# Shaping a minibinder interface for a trimethylamine corrinoid protein

Target, the trimethylamine corrinoid protein from Methanomethylovorans (possibly one domain of it): MIIMQVETEATNLIAKAKKAIIEHDNSTAKQVSYEALDAGISPLEVIELGFIEGMKVLGDLFEHGDIDLQEIFEASLTMNIGIDVLRPHIMSSPENACAFEDLVLGI

Starting design, a 63-residue minibinder: MTLEEFREEVKDFRKDYKEFLEEFLKKGPRGTREDRRRLFRYVVVDVPLSFRLEIMEEEAAAQ

This is the structural model for those sequences.
């Protein structure tokens, strides 16, 4: 029960992070990042499974000509806002710092 | 990887990104689907690289 409840909260917050990127919603990207930290959710899961997945959705639209470059830049700024909240907590956890390096190298 | 090695990789990446963006804007509507895909990858990759650089610089400064 407790494990399933935590996974459901993580899934909901990750979906919210993804949506915030797709919609260029800076305040939601910031809010969801704080909520994830309060819930003990991995900052790197929020980035990889939320923010970056949202960027991939927009990237497919951009590749096909459905949205323009301005929308991609706006989404990048939204992702930076969310990541700014998460960065100090990545640095404060050696496990997260190592995983963040793997994420960056894997892109 | 050392901080100095990573700084050089970020510098090289940003040089390539800037050059590609300039050529992309010159093409305008004549740009291809592959051009758009490649530009998007520069935009996405630049964000985590910038954050990794900040983290490594802060760690080095704390020495």
């Amino acid at each position: 029960m407790i494990i399933m409840q935590v996974e459901t909260e993580a899934t909901n917050l990750i979906a919210k992070a993804k949506k915030a990127i797709i919609e260029h919603d800076n305040s939601t990207a910031k809010q969801v990042s704080y909520e994830a930290l309060d819930a003990g959710i991995s900052p790197l899961e929020v980035i990889e499974l939320g923010f970056i997945e949202g960027m991939k959705v927009l990237g497919d639209l951009f590749e096909h000509g459905d949205i323009d470059l301005q929308e991609i830049f706006e989404a990048s700024l939204t992702m930076n806002i969310g990541i700014d909240v998460l960065r100090p907590h990545i640095m404060s956890s050696p496990e997260n710092a190592c995983a963040f390096e793997d994420l960056v190298l894997g892109i | 990887m050392t901080l100095e090695e990573f700084r050089e990789e970020v510098k090289d990446f940003r040089k390539d990104y800037k050059e590609f963006l300039e050529e992309f804007l010159k093409k305008g509507p004549r740009g291809t689907r592959e051009d758009r895909r490649r530009l998007f990858r520069y935009v996405v990759v630049d964000v985590p690289l910038s954050f990794r650089l900040e983290i490594m610089e802060e760690e080095a400064a704390a020495q």

The site is mostly helical. Its hydrophobic middle includes target residues M55, F62, L69, I72 and F73, with E63 and H64 at one end and I83, R87 and F100 toward the other. The binder lays its helix 2 across this surface.

All structures and binding outcomes here come from computation, not experiment. Each trial makes one mutation in the template, meaning the best design so far, and is compared with it.

## The ends of helix 2 and the neighbouring helix 1

Trial 1. What happens when the binder receives E58I, near the end of helix 2?

Prediction: The variant is predicted to bind worse, so the template stays. E58 forms a salt bridge with the target's R87 and rests against its M91. With isoleucine, the binder cannot be placed reliably. A hydrophobic side chain probably suits the charged neighbour less well.

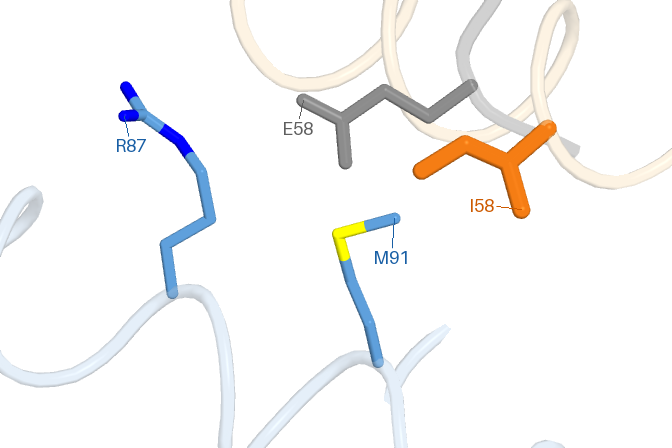
Binder mutation E58I beside target R87 and M91, with the old side chain gray, the new one orange and target residues blue. Dashes in these pictures mark polar contacts in a single prediction; only those that persist from model to model count as bonds in the text.

Trial 2. How does the binder fare with Y17L in helix 1?

Prediction: It is predicted to bind far worse, and Y17 is kept. The tyrosine only grazes the target's F73, yet the leucine variant has no dependable bound arrangement. That faint contact does not explain the loss; the ring may help support the binder's own fold.

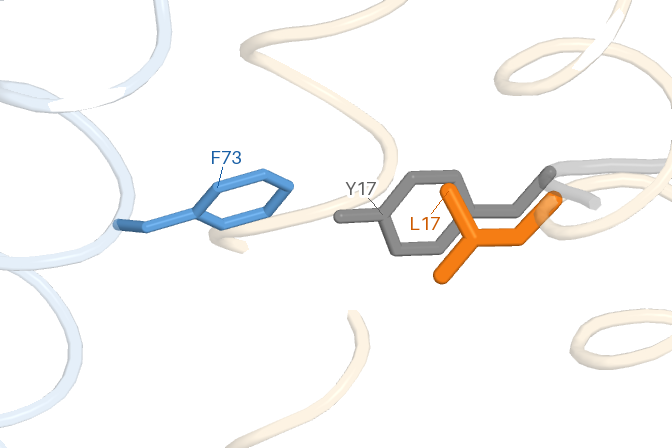
Binder mutation Y17L near target F73.

Trial 3. What does R36M, early in the binder's helix 2, do?

Prediction: This design is predicted to bind far worse and is set aside. R36 lies against the target's F62 and E63 and hydrogen bonds to their backbone. Methionine is also long, but its side chain cannot donate those bonds, which may be why the binder's placement becomes uncertain.

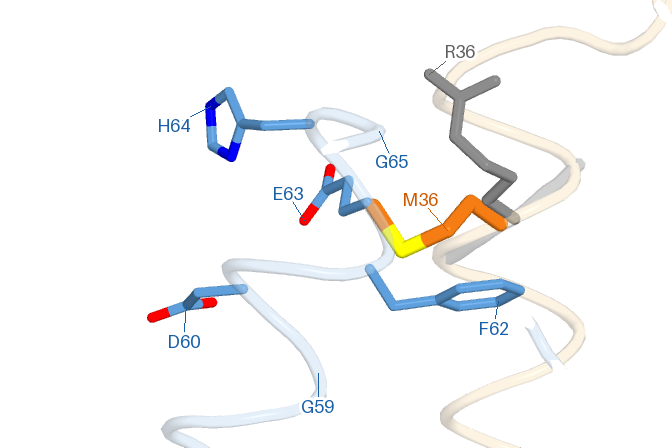
The R36M variant laid onto the earlier design's pose, with target residues including F62, E63 and H64.

Trial 4. What follows from shortening the binder's acidic side chain with E58D?

Prediction: The variant is predicted to bind about the same, and E58 stays. Aspartate hardly reaches the target's R87, giving up the salt bridge and the contact with target M91. Elsewhere, binder R33 gains a hydrogen bond to target H64, while binder V44 leaves target M55. Set beside E58I, this suggests that negative charge or polarity matters more than the exact bridge.

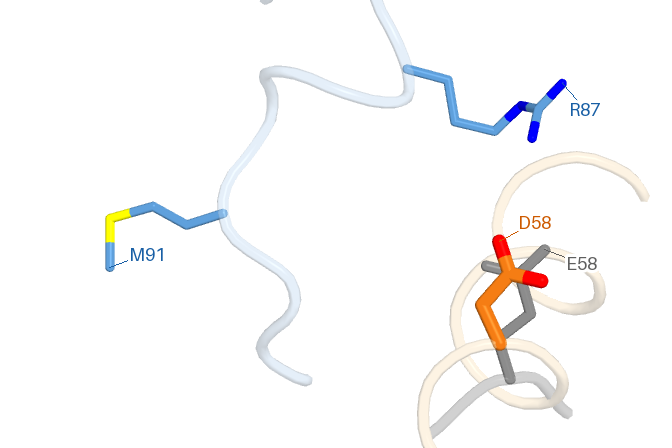
Binder mutation E58D beside target R87 and M91.

Trial 5. How does L21I, a swap between isomers in helix 1, affect the binder?

Prediction: It is predicted to bind far worse, so leucine remains. L21 only brushes the target's L69, and with isoleucine no convincing complex emerges. The contacts leave this unexplained, though branching closer to the backbone could disturb packing between the binder's helices.

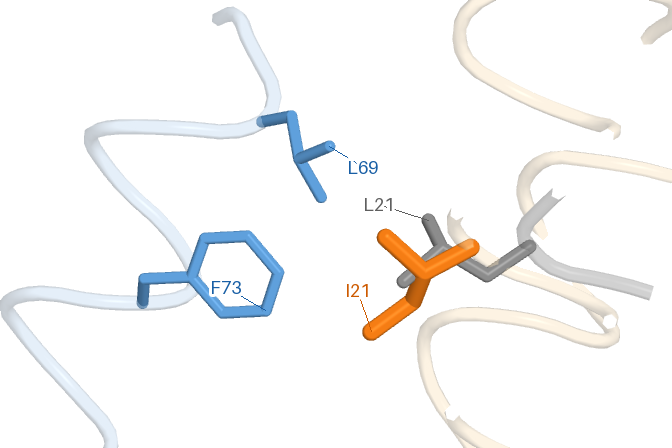
Binder mutation L21I near target L69 and F73.

## The flanks of the binding face

Trial 6. What is the effect of E54K, a charge reversal in the binder's helix 2?

Prediction: The variant is predicted to bind far better and becomes the template. E54 forms a salt bridge with the target's R87. Lysine pairs with the target's D84 instead, while lying against R87 despite their like charges.

Contacts also shift along the helix. Binder R41 gains a hydrogen bond to the backbone of target L105, and binder P48 packs against that leucine. Binder V47 trades target M79 and N80 for V104, and binder V44 loses target M55. The benefit may come from this broader reseating as well as the new charge pair.

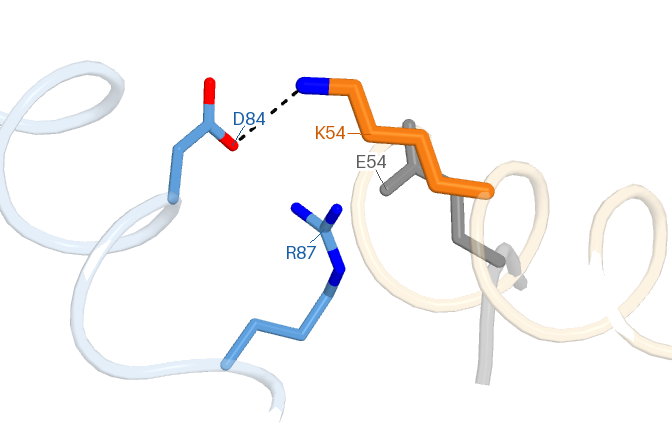
Binder mutation E54K with target D84 and R87.

Trial 7. With K54 in place, what does L39Y do in the binder's helix 2?

Prediction: The design is predicted to bind worse, and L39 stays. Leucine sits against the target's F62 and L69. Tyrosine keeps both, adds target I72 and hydrogen bonds to the L69 backbone. Among other shifts, however, binder L21 and V43 both lose target F73. The larger ring may make its contacts at its neighbours' expense.

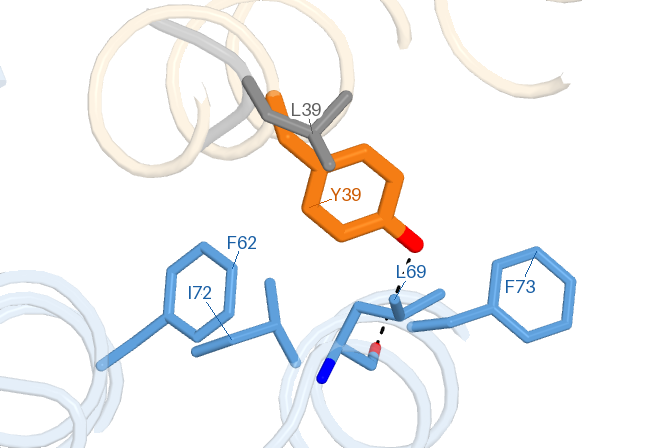
Binder mutation L39Y among target F62, L69, I72 and F73.

Trial 8. How does the binder respond to R41Y in helix 2?

Prediction: It is predicted to bind far worse, leaving the template unchanged. R41 hydrogen bonds to the backbone of the target's L105 and I107, whereas tyrosine scarcely meets L105. Binder V47 and P48 also lose target V104 and L105, respectively. A new salt bridge from binder R52 to target E101 apparently cannot make up for the looser hold on the target's chain end.

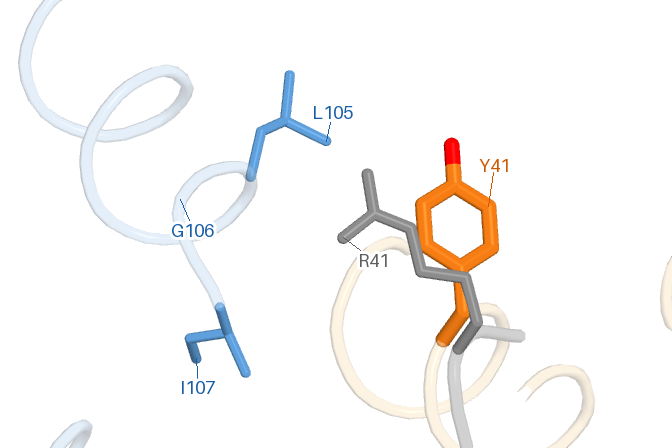
Binder mutation R41Y beside target L105, G106 and I107.

Trial 9. What comes of F24W, which enlarges a ring in the binder's helix 1?

Prediction: Tryptophan gives a design predicted to bind far worse, so F24 is retained. Phenylalanine lightly touches the target's F62 and L69. Tryptophan packs against both, and binder R37 gains a salt bridge with target E63. These gains do not account for the result; the bulkier ring may be awkward to accommodate.

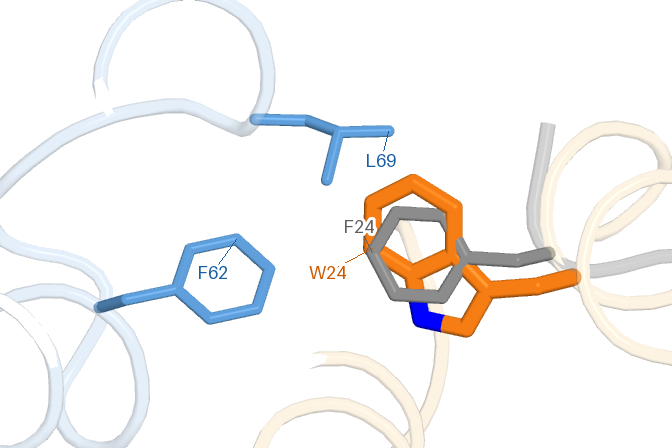
Binder mutation F24W near target F62 and L69.

## The surface around the target's R87

Trial 10. What does E58I do now that the binder carries K54?

Prediction: The variant is predicted to bind far worse and is dropped. E58 again bridges to the target's R87, while isoleucine finds no lasting target contact. With position 54 now positive, E58 may be more valuable for balancing the charge around R87.

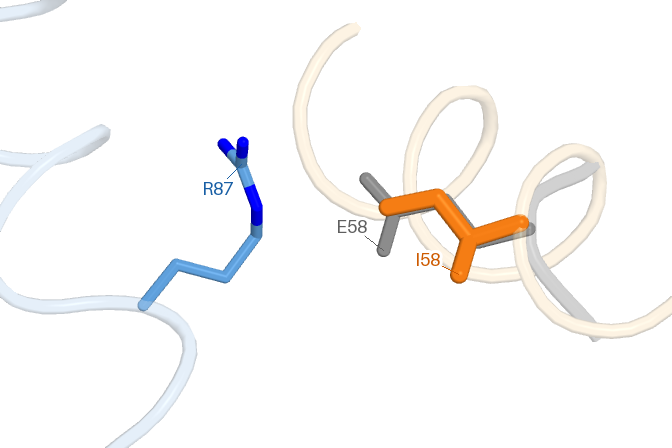
Binder mutation E58I beside target R87.

Trial 11. What happens when F51Y adds a hydroxyl to the binder's helix 2?

Prediction: The design is predicted to bind far worse, and F51 stays. Phenylalanine nestles among the target's I83, R87, I90 and F100, but tyrosine keeps only R87 and F100. Burying a hydroxyl without a partner is costly, which probably draws the ring away from the isoleucines.

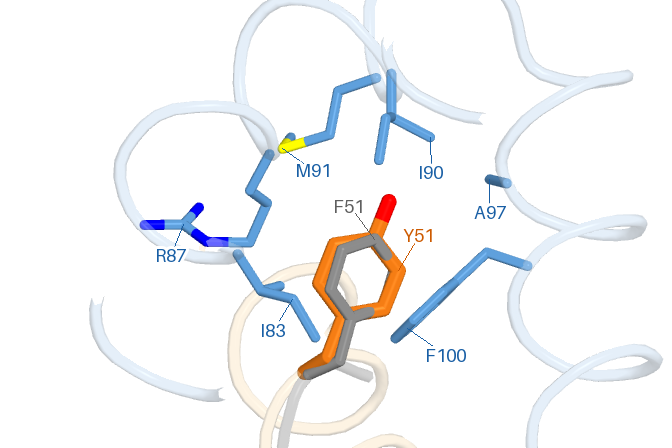
Binder mutation F51Y with target residues including I83, R87, I90 and F100.

Trial 12. How does the binder fare when K54Q makes this helix 2 position neutral?

Prediction: It is predicted to bind worse, so lysine remains. Glutamine still rests on the target's R87 but lacks the salt bridge to its D84, and binder R41 loses its hydrogen bond to the backbone of target I107. In this template, the positive charge seems worth any repulsion from R87.

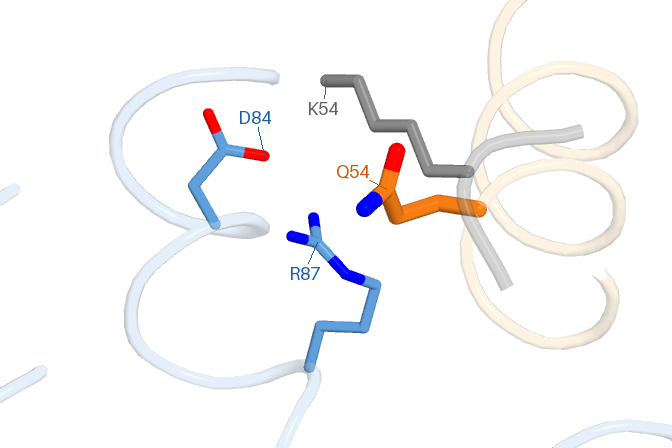
Binder mutation K54Q with target D84 and R87.

## The patch around the target's F62 and I72

Trial 13. What is the effect of F40Y, on the binding face of helix 2?

Prediction: The binder is predicted to bind far worse, and F40 is kept. Phenylalanine contacts the target's M55, G59, F62, I72 and I107. Tyrosine hydrogen bonds to the M55 backbone but no longer packs against M55 or I107. Binder V47 and P48 also lose target V104 and L105. The new bond appears to be a poor trade for a close hydrophobic fit.

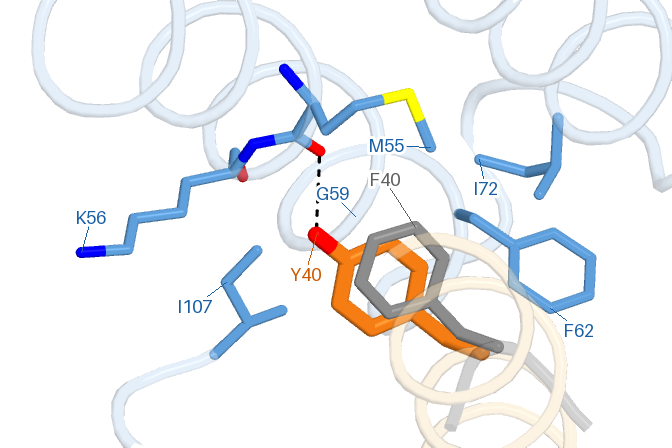
Binder mutation F40Y with target residues including M55, G59, F62, I72 and I107.

Trial 14. What does V43S do, one turn further along the binder's helix?

Prediction: This variant is predicted to bind worse and is not carried forward. Valine fits against the target's I72 and F73, while serine only skims target I72 and S76. A small polar side chain probably leaves this greasy surface poorly covered.

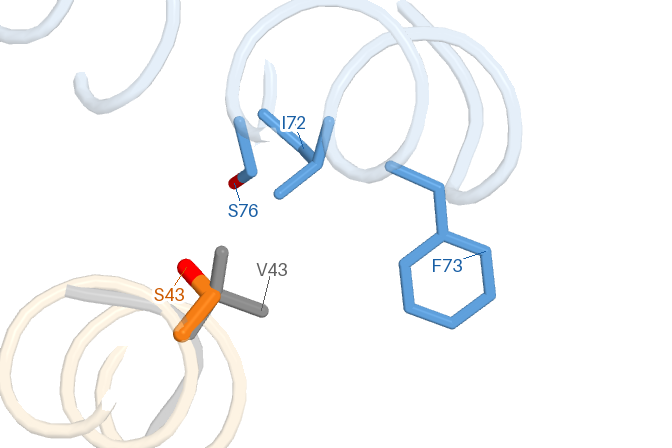
Binder mutation V43S near target I72, F73 and S76.

Trial 15. How does L39M, which places an unbranched side chain in helix 2, affect the binder?

Prediction: It is predicted to bind better, and M39 joins K54 in the template. Methionine keeps leucine's contacts with the target's F62 and L69, and binder F24 now settles against F62 too. Unlike the rigid tyrosine tried here, a flexible chain may fill the space while letting its neighbours pack.

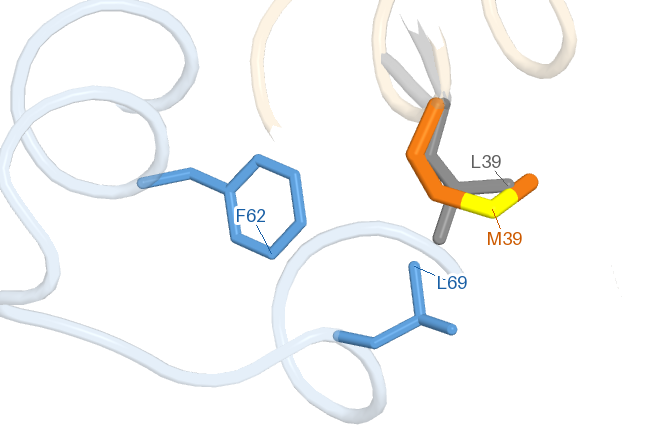
Binder mutation L39M beside target F62 and L69.

Trial 16. What follows when R36A trims a side chain in the binder's helix 2?

Prediction: The design is predicted to bind far worse, so R36 stays. Arginine hydrogen bonds to the backbone of the target's F62 and E63 and lies against both and G65. The alanine variant has no trustworthy placement. Since methionine fares similarly, arginine's hydrogen-bonding tip is probably what matters.

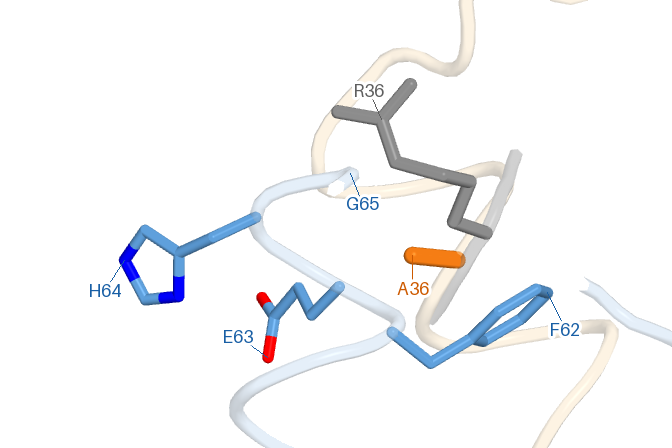
The R36A variant laid onto the earlier design's pose, with target F62, E63, H64 and G65.

## The pocket by the target's F100 and the binder's N terminus

Trial 17. What happens when F51L replaces a ring in the binder's helix 2 with an aliphatic chain?

Prediction: The variant is predicted to bind better and becomes the template. Leucine keeps the ring's contacts with the target's I83, R87, I90 and F100. Binder V44 gains target M55, and binder V45 gains target V104 and I107. Meanwhile, binder L21, R36 and F40 lose target F73, G65 and I107, respectively. Taken with F51Y, this suggests a nonpolar pocket where a smaller side chain lets the helix sit more comfortably.

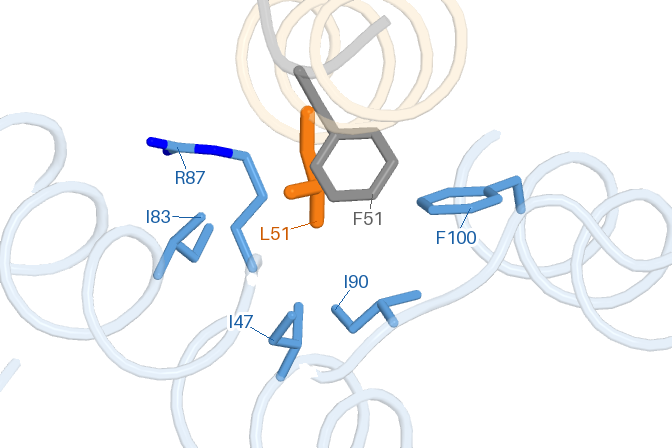
Binder mutation F51L among target I47, I83, R87, I90 and F100.

Trial 18. What does M1P do in the loop that begins the binder?

Prediction: The design is predicted to bind about the same, and M1 is retained. Neither methionine nor proline makes a persistent contact with the target, which fits the lack of change.

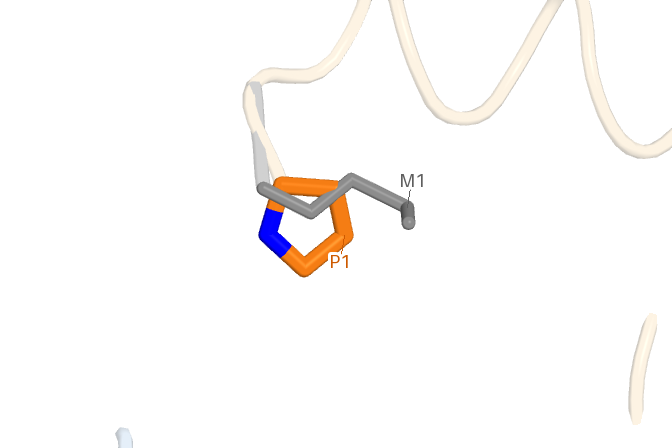
Binder mutation M1P, with no target residue close enough to be drawn.

## The interface as a whole

The best design overall carries L39M, F51L and E54K. It is predicted to bind far better than the start, and its interface is modelled with confidence.

Final sequence: MTLEEFREEVKDFRKDYKEFLEEFLKKGPRGTREDRRRMFRYVVVDVPLSLRLKIMEEEAAAQ

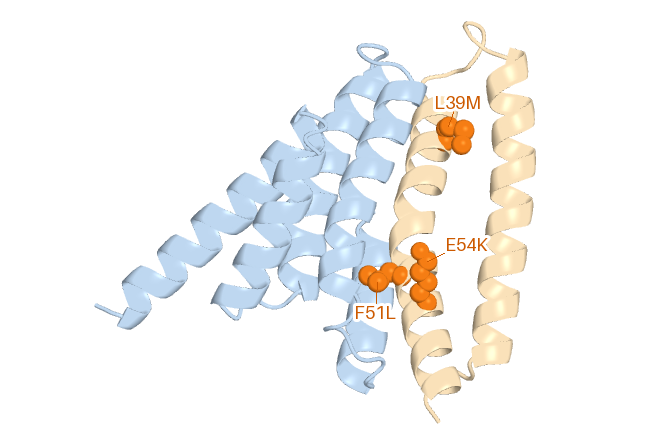
The whole final complex, with the target pale blue, the binder pale orange and side chains that differ from the start as orange spheres.

The predictions favor a binder helix with a hydrophobic middle and polar anchors. On the binder, flexible M39, aromatic F40 and compact V43 cover the target's patch of F62, L69, I72 and F73, helped by binder F24. Leucine is the preferred residue of those tried at binder position 51, facing target I83, I90 and F100.

Around this core, the predictions favor arginine at binder position 36 to bond with the backbone of target F62 and E63, and an acidic residue at position 58 near target R87. They also favor binder K54 and R41, although the links these make in earlier templates, to target D84 and the target's chain end, are absent from the final model.

The changes to avoid in the binder, by these predictions, are tyrosine at 39, 40, 41 or 51, tryptophan at 24, serine at 43, isoleucine at 58 and loss of R36. Binder Y17 and L21 are best kept despite their light contact with the target. An added contact or hydrogen bond is worth judging by what happens to the packing around it.